Engineer: A glycine in one of the target's loops stands out at this site, with no side chain to cover its backbone. The target is a MoaD family protein from a Candidatus Bathyarchaeota archaeon, and the binder is a nanobody, numbered sequentially along its chain.

Target: MSVRVRVLLHANFRETVGKREIIEEINSNSTLRDILDKLAQKYGRDFKQIVDPGTGAISLEFLVSINGRIMRDANVKLNNDDVLILSIPVGGG

Starting binder: QVQLQESGGGLVQPGGSLRLSCAASGSFVRYYAMGWYRQPPGKQREWVATILTEGPTFYADSVKGRFAISRDNAKNTVYLQMNDLKPEDTAVYYCNAQDVYSSSWGQGTQVTVSS

Here is the predicted structure of the unmutated complex.
């Protein structure tokens, strides 16, 4: 069983992939960490830096959201039709 | 902490337009990823649009091309321009401000699209 996830790309992620949006199909038990690992295998180092491999924490140098909600931990399950935003934060907060 | 107040909802015919406003106080909209969410009758709250602190905008597929999120930092206000409204857009619309530490919600404004 697979789930389909829209990945919306901005900043260096968009430049690396060459698209503003991609569709990824992954196993139904997959987490945000799993899709980020898949993207790192496909597109390289920019995606490897997002998550601390030991803890699953998302680096403060990156913005990752699922359905508009900013994520601090990549160990969360993904659902079909989830929308991810991958970008970098600026300034605030 | 930021407080948010939505306005601009109402009754509108299919094909019509509305502009929602989200006025912020206690902090500044430029510090947050600002978002609009909606809760249709009998359904879970769903994401509609996001504007990031540096300005990029993102939309749910169901509203892309019809809705536009914007931010006016001088007025400390976020907007949602809704065009070509459809009955399925009927919902309570909520404004959200979030950073990596916190998330704040407005009280919501009702949008009803009906003939």
């Amino acid at each position: 069983m697979s789930v389909r996830v829209r990945v919306l790309l901005h900043a260096n992620f968009r430049e690396t992939v060459g698209k503003r949006e991609i569709i990824e199909e992954i196993n139904s038990n997959s987490t945000l960490r799993d899709i980020l690992d898949k993207l790192a295998q496909k597109y390289g180092r920019d995606f490897k830096q997002i998550v601390d491999p030991g803890t699953g924490a998302i680096s403060l140098e990156f913005l990752v959201s699922i359905n508009g909600r900013i994520m601090r931990d990549a160990n969360v399950k993904l659902n079909n039709d989830d929308v991810l935003i991958l970008s970098i934060p600026v300034g605030g907060g | 902490q930021v407080q948010l107040q939505e306005s601009g909802g109402g009754l509108v015919q299919p094909g019509g337009s509305l502009r929602l406003s989200c006025a912020a106080s206690g902090s500044f909209v430029r510090y947050y990823a600002m978002g609009w969410y909606r809760q249709p009758p009998g359904k879970q709250r769903e994401w509609v649009a996001t504007i990031l602190t540096e300005g990029p905008t993102f939309y749910a597929d169901s509203v892309k091309g019809r809705f536009a999120i914007s931010r006016d930092n001088a007025k400390n206000t976020v907007y949602l321009q809704m065009n070509d409204l459809k009955p399925e857009d009927t919902a309570v619309y909520y404004c959200n401000a979030q950073d990596v530490y916190s998330s704040s919600w407005g009280q919501g404004t009702q949008v009803t699209v009906s003939s």

How do they meet?

Analyst: The binder's Tyr37 and Gln98 hydrogen-bond to the backbone of that glycine, Gly68. Its CDR2 lies against the target's Leu8, His10, Leu63 and Ile85, and its framework Asp61 forms a salt bridge with target Arg6. Every structure and outcome here is computed, not measured.

Engineer: Each candidate is compared with the parent, meaning the best design so far. Is it correct that Ala33Ile/Gln98Leu is predicted to outperform the starting binder?

Analyst: Correct, by a wide margin, and it becomes the parent. In CDR1, Ala33 only grazes target Ile70, whereas Ile33 packs on target Ile85. In CDR3, Leu98 gives up glutamine's hydrogen bonds to the target backbone at Gly68 and Ile70 and packs against both residues. Nonpolar side chains plausibly suit this greasy surface, but the pose also shifts, and neither mutation can take the credit alone.

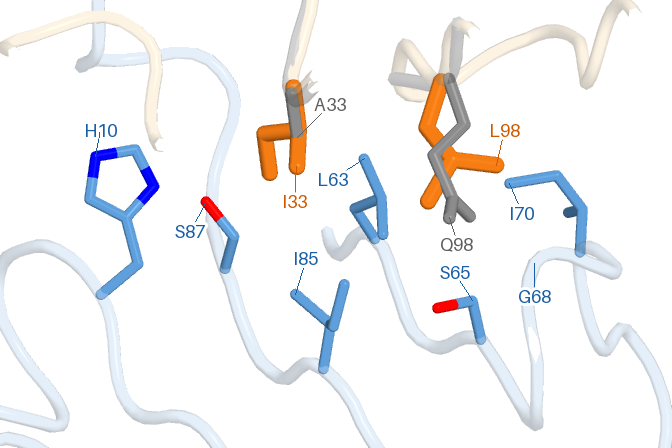
Ala33Ile/Gln98Leu near target Gly68, Ile70 and Ile85, with old side chains in gray, new ones in orange and target residues in blue. Each close-up shows one of several predicted models, with close polar atoms joined by dashes; the text follows the consensus of the predictions, so the two can differ.

Engineer: Is predicted binding lower or higher after Ser103Leu in CDR3?

Analyst: Much lower. Ser103 hydrogen-bonds to the backbone of target Gly68, and with leucine there is no reliable pose. Leucine lacks the hydroxyl and may be too bulky so close to the loop.

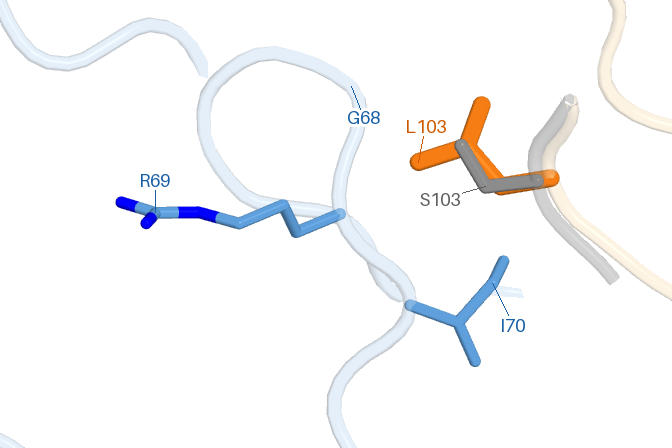
Ser103Leu beside target Gly68, Arg69 and Ile70.

Engineer: If we make Ile33Ser, do we lose predicted affinity?

Analyst: Yes, it falls sharply. Ile33's packing on target Ile85 is gone, and serine merely brushes target Gly68. The binder's Trp47 also loses target Leu8. This single change suggests that nonpolar bulk at position 33 matters.

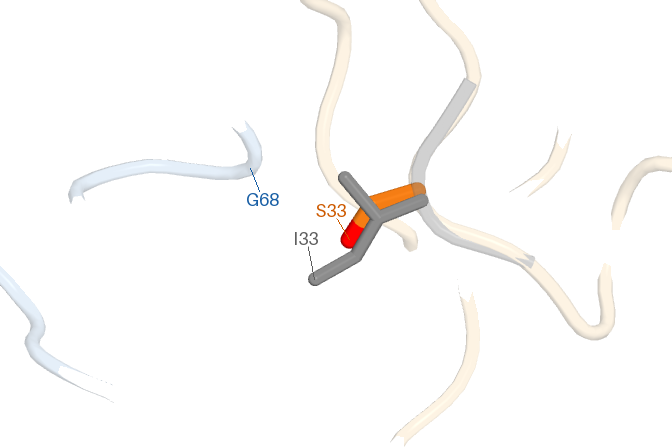
Ile33Ser with target Gly68.

Engineer: Should Asn96Asp, at the base of CDR3, be considered a predicted downgrade?

Analyst: Yes, a severe one. Asn96 hardly touches target Gly68, yet the aspartate candidate has no dependable pose. So slight a contact does not explain this, though a negative charge near backbone carbonyls could be costly.

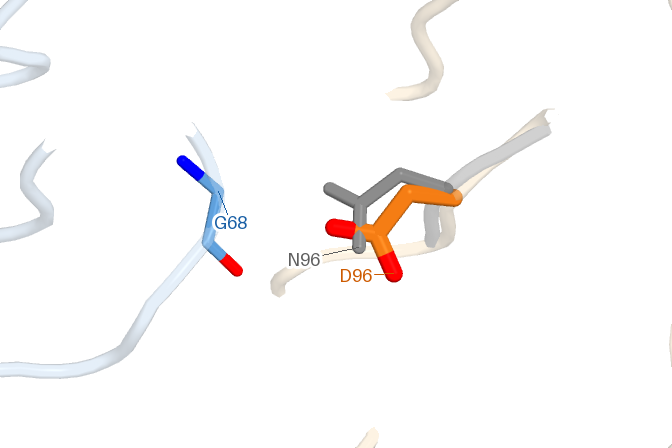
Asn96Asp near target Gly68.

Engineer: Is Asn96Gly/Val100Ile, both in CDR3, expected to outperform the parent?

Analyst: No, it underperforms badly. Gly96 makes no steady contact. Ile100 keeps valine's packing on target Leu63, adds Phe62 and Pro89, and forms a backbone hydrogen bond to Arg72. However, the binder's Leu98 loses target Ile70, and its Thr57 loses a backbone bond to target Arg20. Given the aspartate result, I suspect the loss of Asn96, but the mutations are not separated.

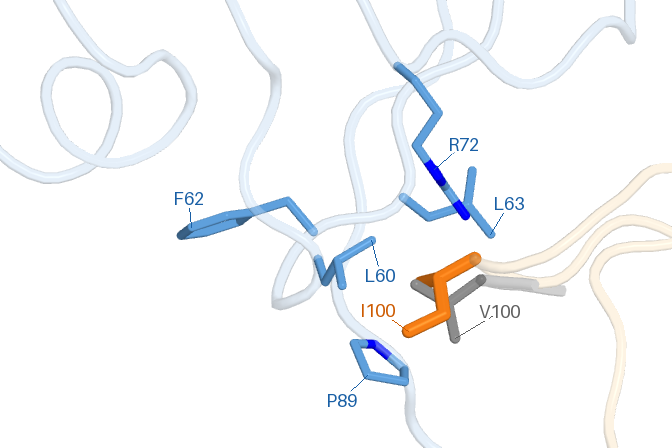
Val100Ile among target Phe62, Leu63, Arg72 and Pro89.

Engineer: Is modelled binding lower or higher after Thr50Gly/Thr57Val in CDR2?

Analyst: Lower. Thr50 packs on target Leu8, and glycine gives that up. Val57 keeps the bond to target Arg20, which uses the binder's backbone. A gap at position 50 is the likelier cause, although the valine may contribute.

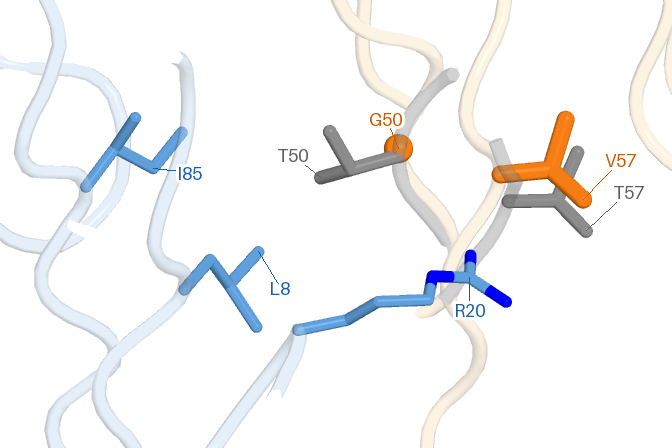
Thr50Gly/Thr57Val with target Leu8, Arg20 and Ile85.

Engineer: If we make Leu52Ile/Asp99Leu, do we lose predicted affinity?

Analyst: No, it holds about level, and the parent stays. In CDR2, Ile52 packs on target His10 as leucine does. In CDR3, position 99 only skims target Leu63 and Ile70 with either side chain. A few contacts appear elsewhere, including a hydrogen bond from Asn96 to target Gly68, without a clear benefit.

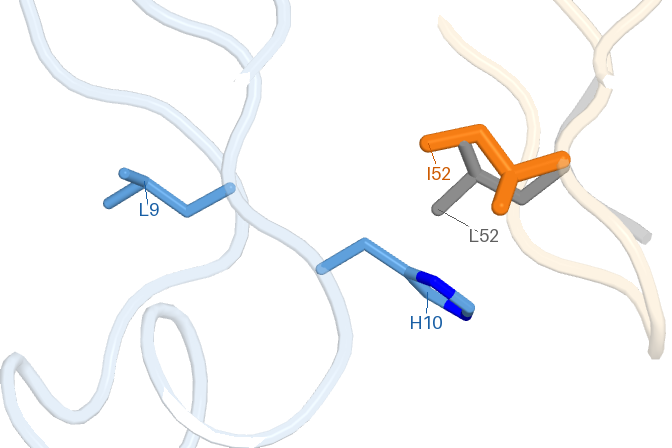
Leu52Ile beside target Leu9 and His10.

Engineer: Does Thr50Phe count as a downgrade in the predictions?

Analyst: Yes, a large one. The ring extends threonine's contact with target Leu8 to Val83 and Ile85, but the binder's Thr57 loses its bond to target Arg20 and its Leu98 comes off target Gly68. The ring probably outgrows the space and disturbs the fit elsewhere.

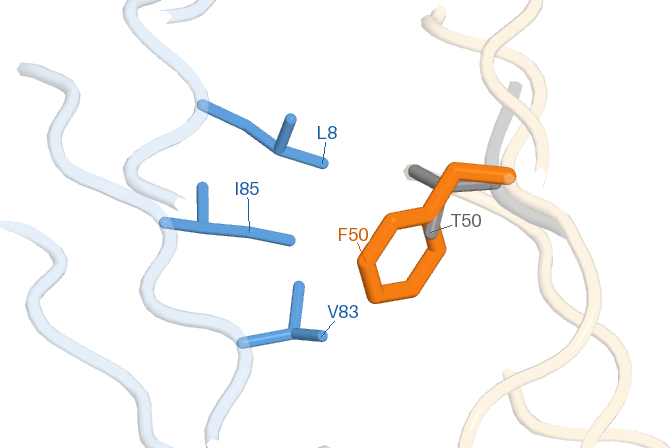
Thr50Phe against target Leu8, Val83 and Ile85.

Engineer: Is it correct that Val100Pro is predicted to beat the parent?

Analyst: Incorrect; they are on par, so valine stays. Proline keeps the packing on target Leu63 and adds Pro89, while the binder's Tyr101 gains a backbone bond to target Arg72. Either compact, nonpolar residue seems to serve here.

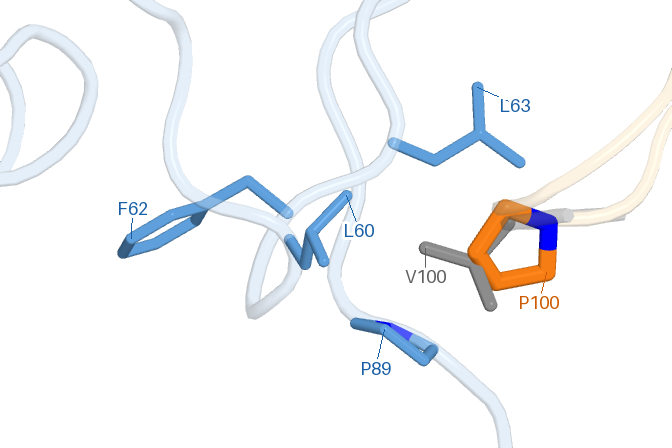
Val100Pro near target Leu60, Phe62, Leu63 and Pro89.

Engineer: Is computed binding lower or higher after Ser103Arg?

Analyst: Far lower. Serine's hydrogen bond to target Gly68 gives way to a candidate with no trustworthy pose. Arginine can donate hydrogen bonds, but like leucine it is much larger than serine, so both results suggest a tight spot needing a small polar group.

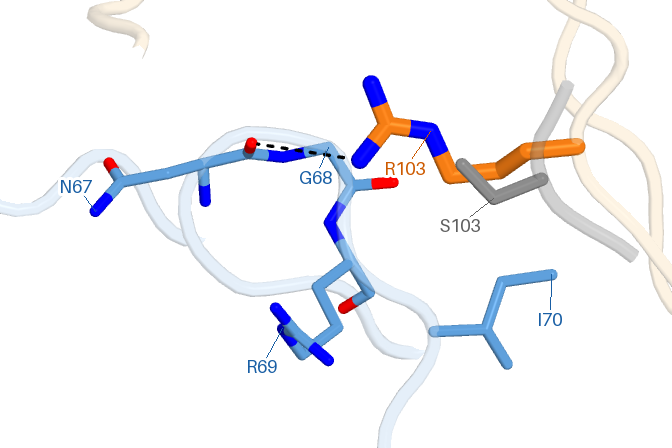
Ser103Arg beside target Asn67, Gly68, Arg69 and Ile70.

Engineer: Does Leu52Phe cost us predicted affinity?

Analyst: No, we gain it, and this is the new parent. Leucine packs only on target His10, while phenylalanine spans Leu8, Leu9 and His10. A flat ring plausibly covers this strand more fully. The binder's Val100 also gains target Phe62, though its Trp47 loses Leu8 and its Thr57 loses the Arg20 bond.

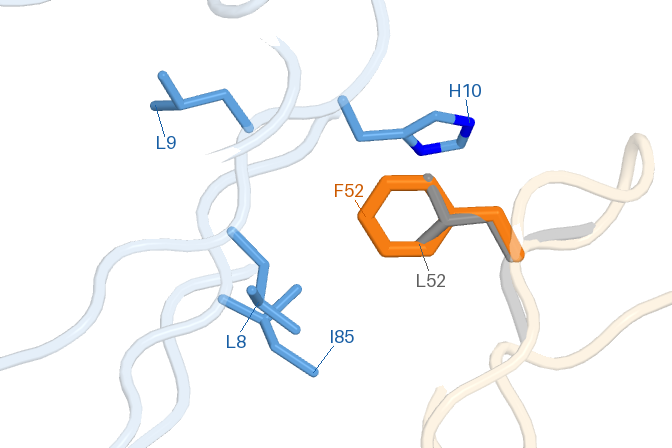
Leu52Phe along target Leu8, Leu9 and His10.

Engineer: Should we regard Phe52Tyr as a predicted step down?

Analyst: Yes, it is a downgrade. Tyrosine packs on the same three target residues and adds a hydrogen bond to the backbone of Leu8. The contacts alone do not explain the loss; perhaps burying the hydroxyl costs more than that bond repays.

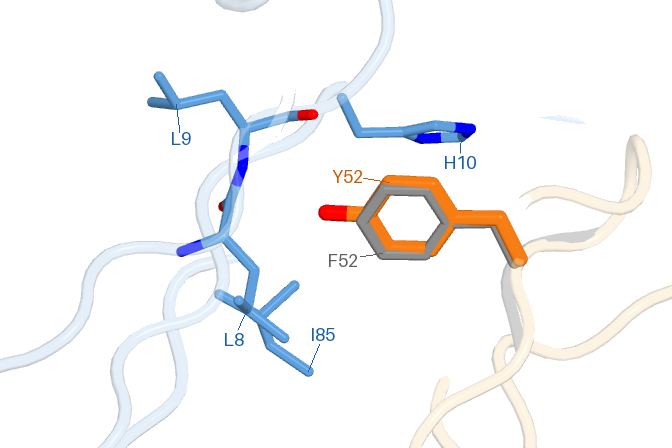
Phe52Tyr with target Leu8, Leu9, His10 and Ile85.

Engineer: Is Asp99Asn/Tyr101Arg, in CDR3, expected to outperform the parent?

Analyst: No, it performs about equally and is not kept. Asn99 grazes target Leu63 and Ile70 just as aspartate does. Tyr101 has no steady contact in this parent, and arginine only brushes target Ile70. Both side chains seem too peripheral for their charge to matter much.

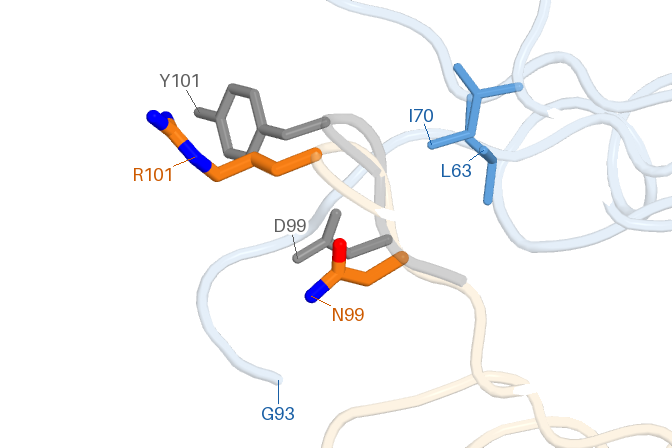
Asp99Asn/Tyr101Arg near target Leu63, Ile70 and Gly93.

Engineer: Is predicted binding lower or higher after Ser102Gly in CDR3?

Analyst: Neither; it is essentially the same, so serine stays. Ser102 scarcely reaches target Ile70, and glycine makes only glancing contact with Ile70 and Arg72. Unlike its neighbor at 103, this serine appears to offer the target little.

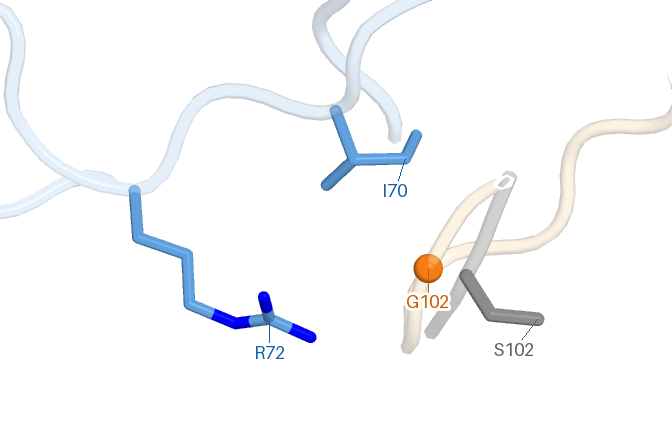
Ser102Gly near target Ile70 and Arg72.

Engineer: If we make Glu54Asp in CDR2, do we lose modelled affinity?

Analyst: No, it rises, and this candidate becomes the parent. Both acids pack on target His10 and hydrogen-bond to it. With aspartate, the binder's Thr57 regains its backbone bond to target Arg20, while its Pro56 stops packing there. The shorter side chain may hold the histidine with less flexibility and let CDR2 settle better.

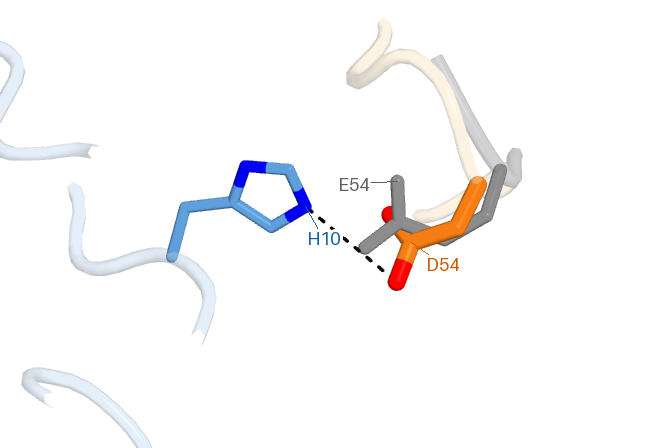
Glu54Asp beside target His10.

Engineer: Is Phe52Leu/Ser102Arg a predicted downgrade?

Analyst: No, essentially a lateral move, and the parent stands. Phe52 here covers target Leu8, Leu9, His10 and Ile85, while leucine keeps only His10. Arg102 just skims target Ile70 and Arg72. New contacts, from the binder's Ile33 to target Leu63 and its Asn96 to target Gly68, may compensate. With two mutations the cause is unclear, but phenylalanine's advantage may depend on its surroundings.

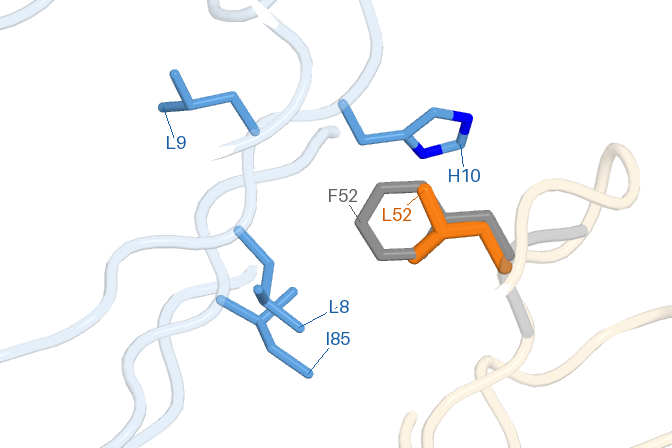
Phe52Leu with target Leu8, Leu9, His10 and Ile85.

Engineer: Is it correct that Ser102Leu is predicted to outperform the parent?

Analyst: Incorrect; it is on par and is not carried forward. Leucine, like serine, hardly touches target Ile70, and the binder's Leu98 picks up target Leu63 to no clear effect. Position 102 seems to lie at the rim, where side-chain size matters little.

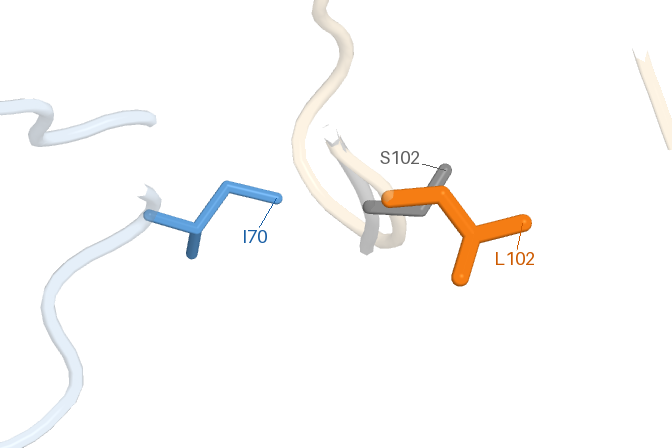
Ser102Leu near target Ile70.

Engineer: Which design comes out best overall?

Analyst: The one carrying Ala33Ile/Leu52Phe/Glu54Asp/Gln98Leu. It is predicted to bind far better than the starting binder, and its interface is modelled with confidence.

Its sequence: QVQLQESGGGLVQPGGSLRLSCAASGSFVRYYIMGWYRQPPGKQREWVATIFTDGPTFYADSVKGRFAISRDNAKNTVYLQMNDLKPEDTAVYYCNALDVYSSSWGQGTQVTVSS

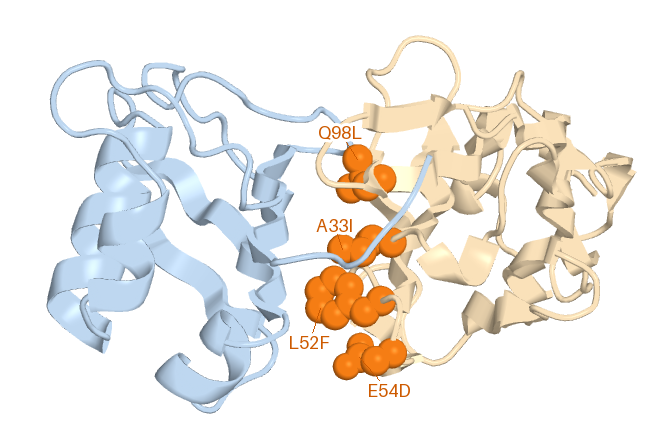
The whole final complex, with the target in pale blue, the binder in pale orange and side chains that differ from the start as orange spheres.

Engineer: What does this target want from a binder?

Analyst: The predictions favor nonpolar side chains sized to their space: Ile33 on target Ile85, Leu98 on target Ser65, Gly68 and Ile70, and valine or proline at 100 near target Pro89. Along the target strand from Leu8 to His10, they favor a modest Thr50, a phenylalanine at 52 in preference to tyrosine, and the short acid Asp54 facing the histidine.

Around target Gly68, they favor keeping the backbone hydrogen bonds from the binder's Tyr37 and small Ser103, with Asn96 nearby. The framework's Trp47 packs on target Arg6, Leu8 and Val83, and its Asp61 pairs with Arg6, though none of the candidates tests these two. Binder positions 99, 101 and 102 tolerate the changes tried.

The predictions argue against bulk at 50 or 103, serine at 33 and a negative charge at 96, and the candidates with glycine at 50 or 96 also fare worse. Extra contacts appear to help only when the rest of the interface can accommodate them.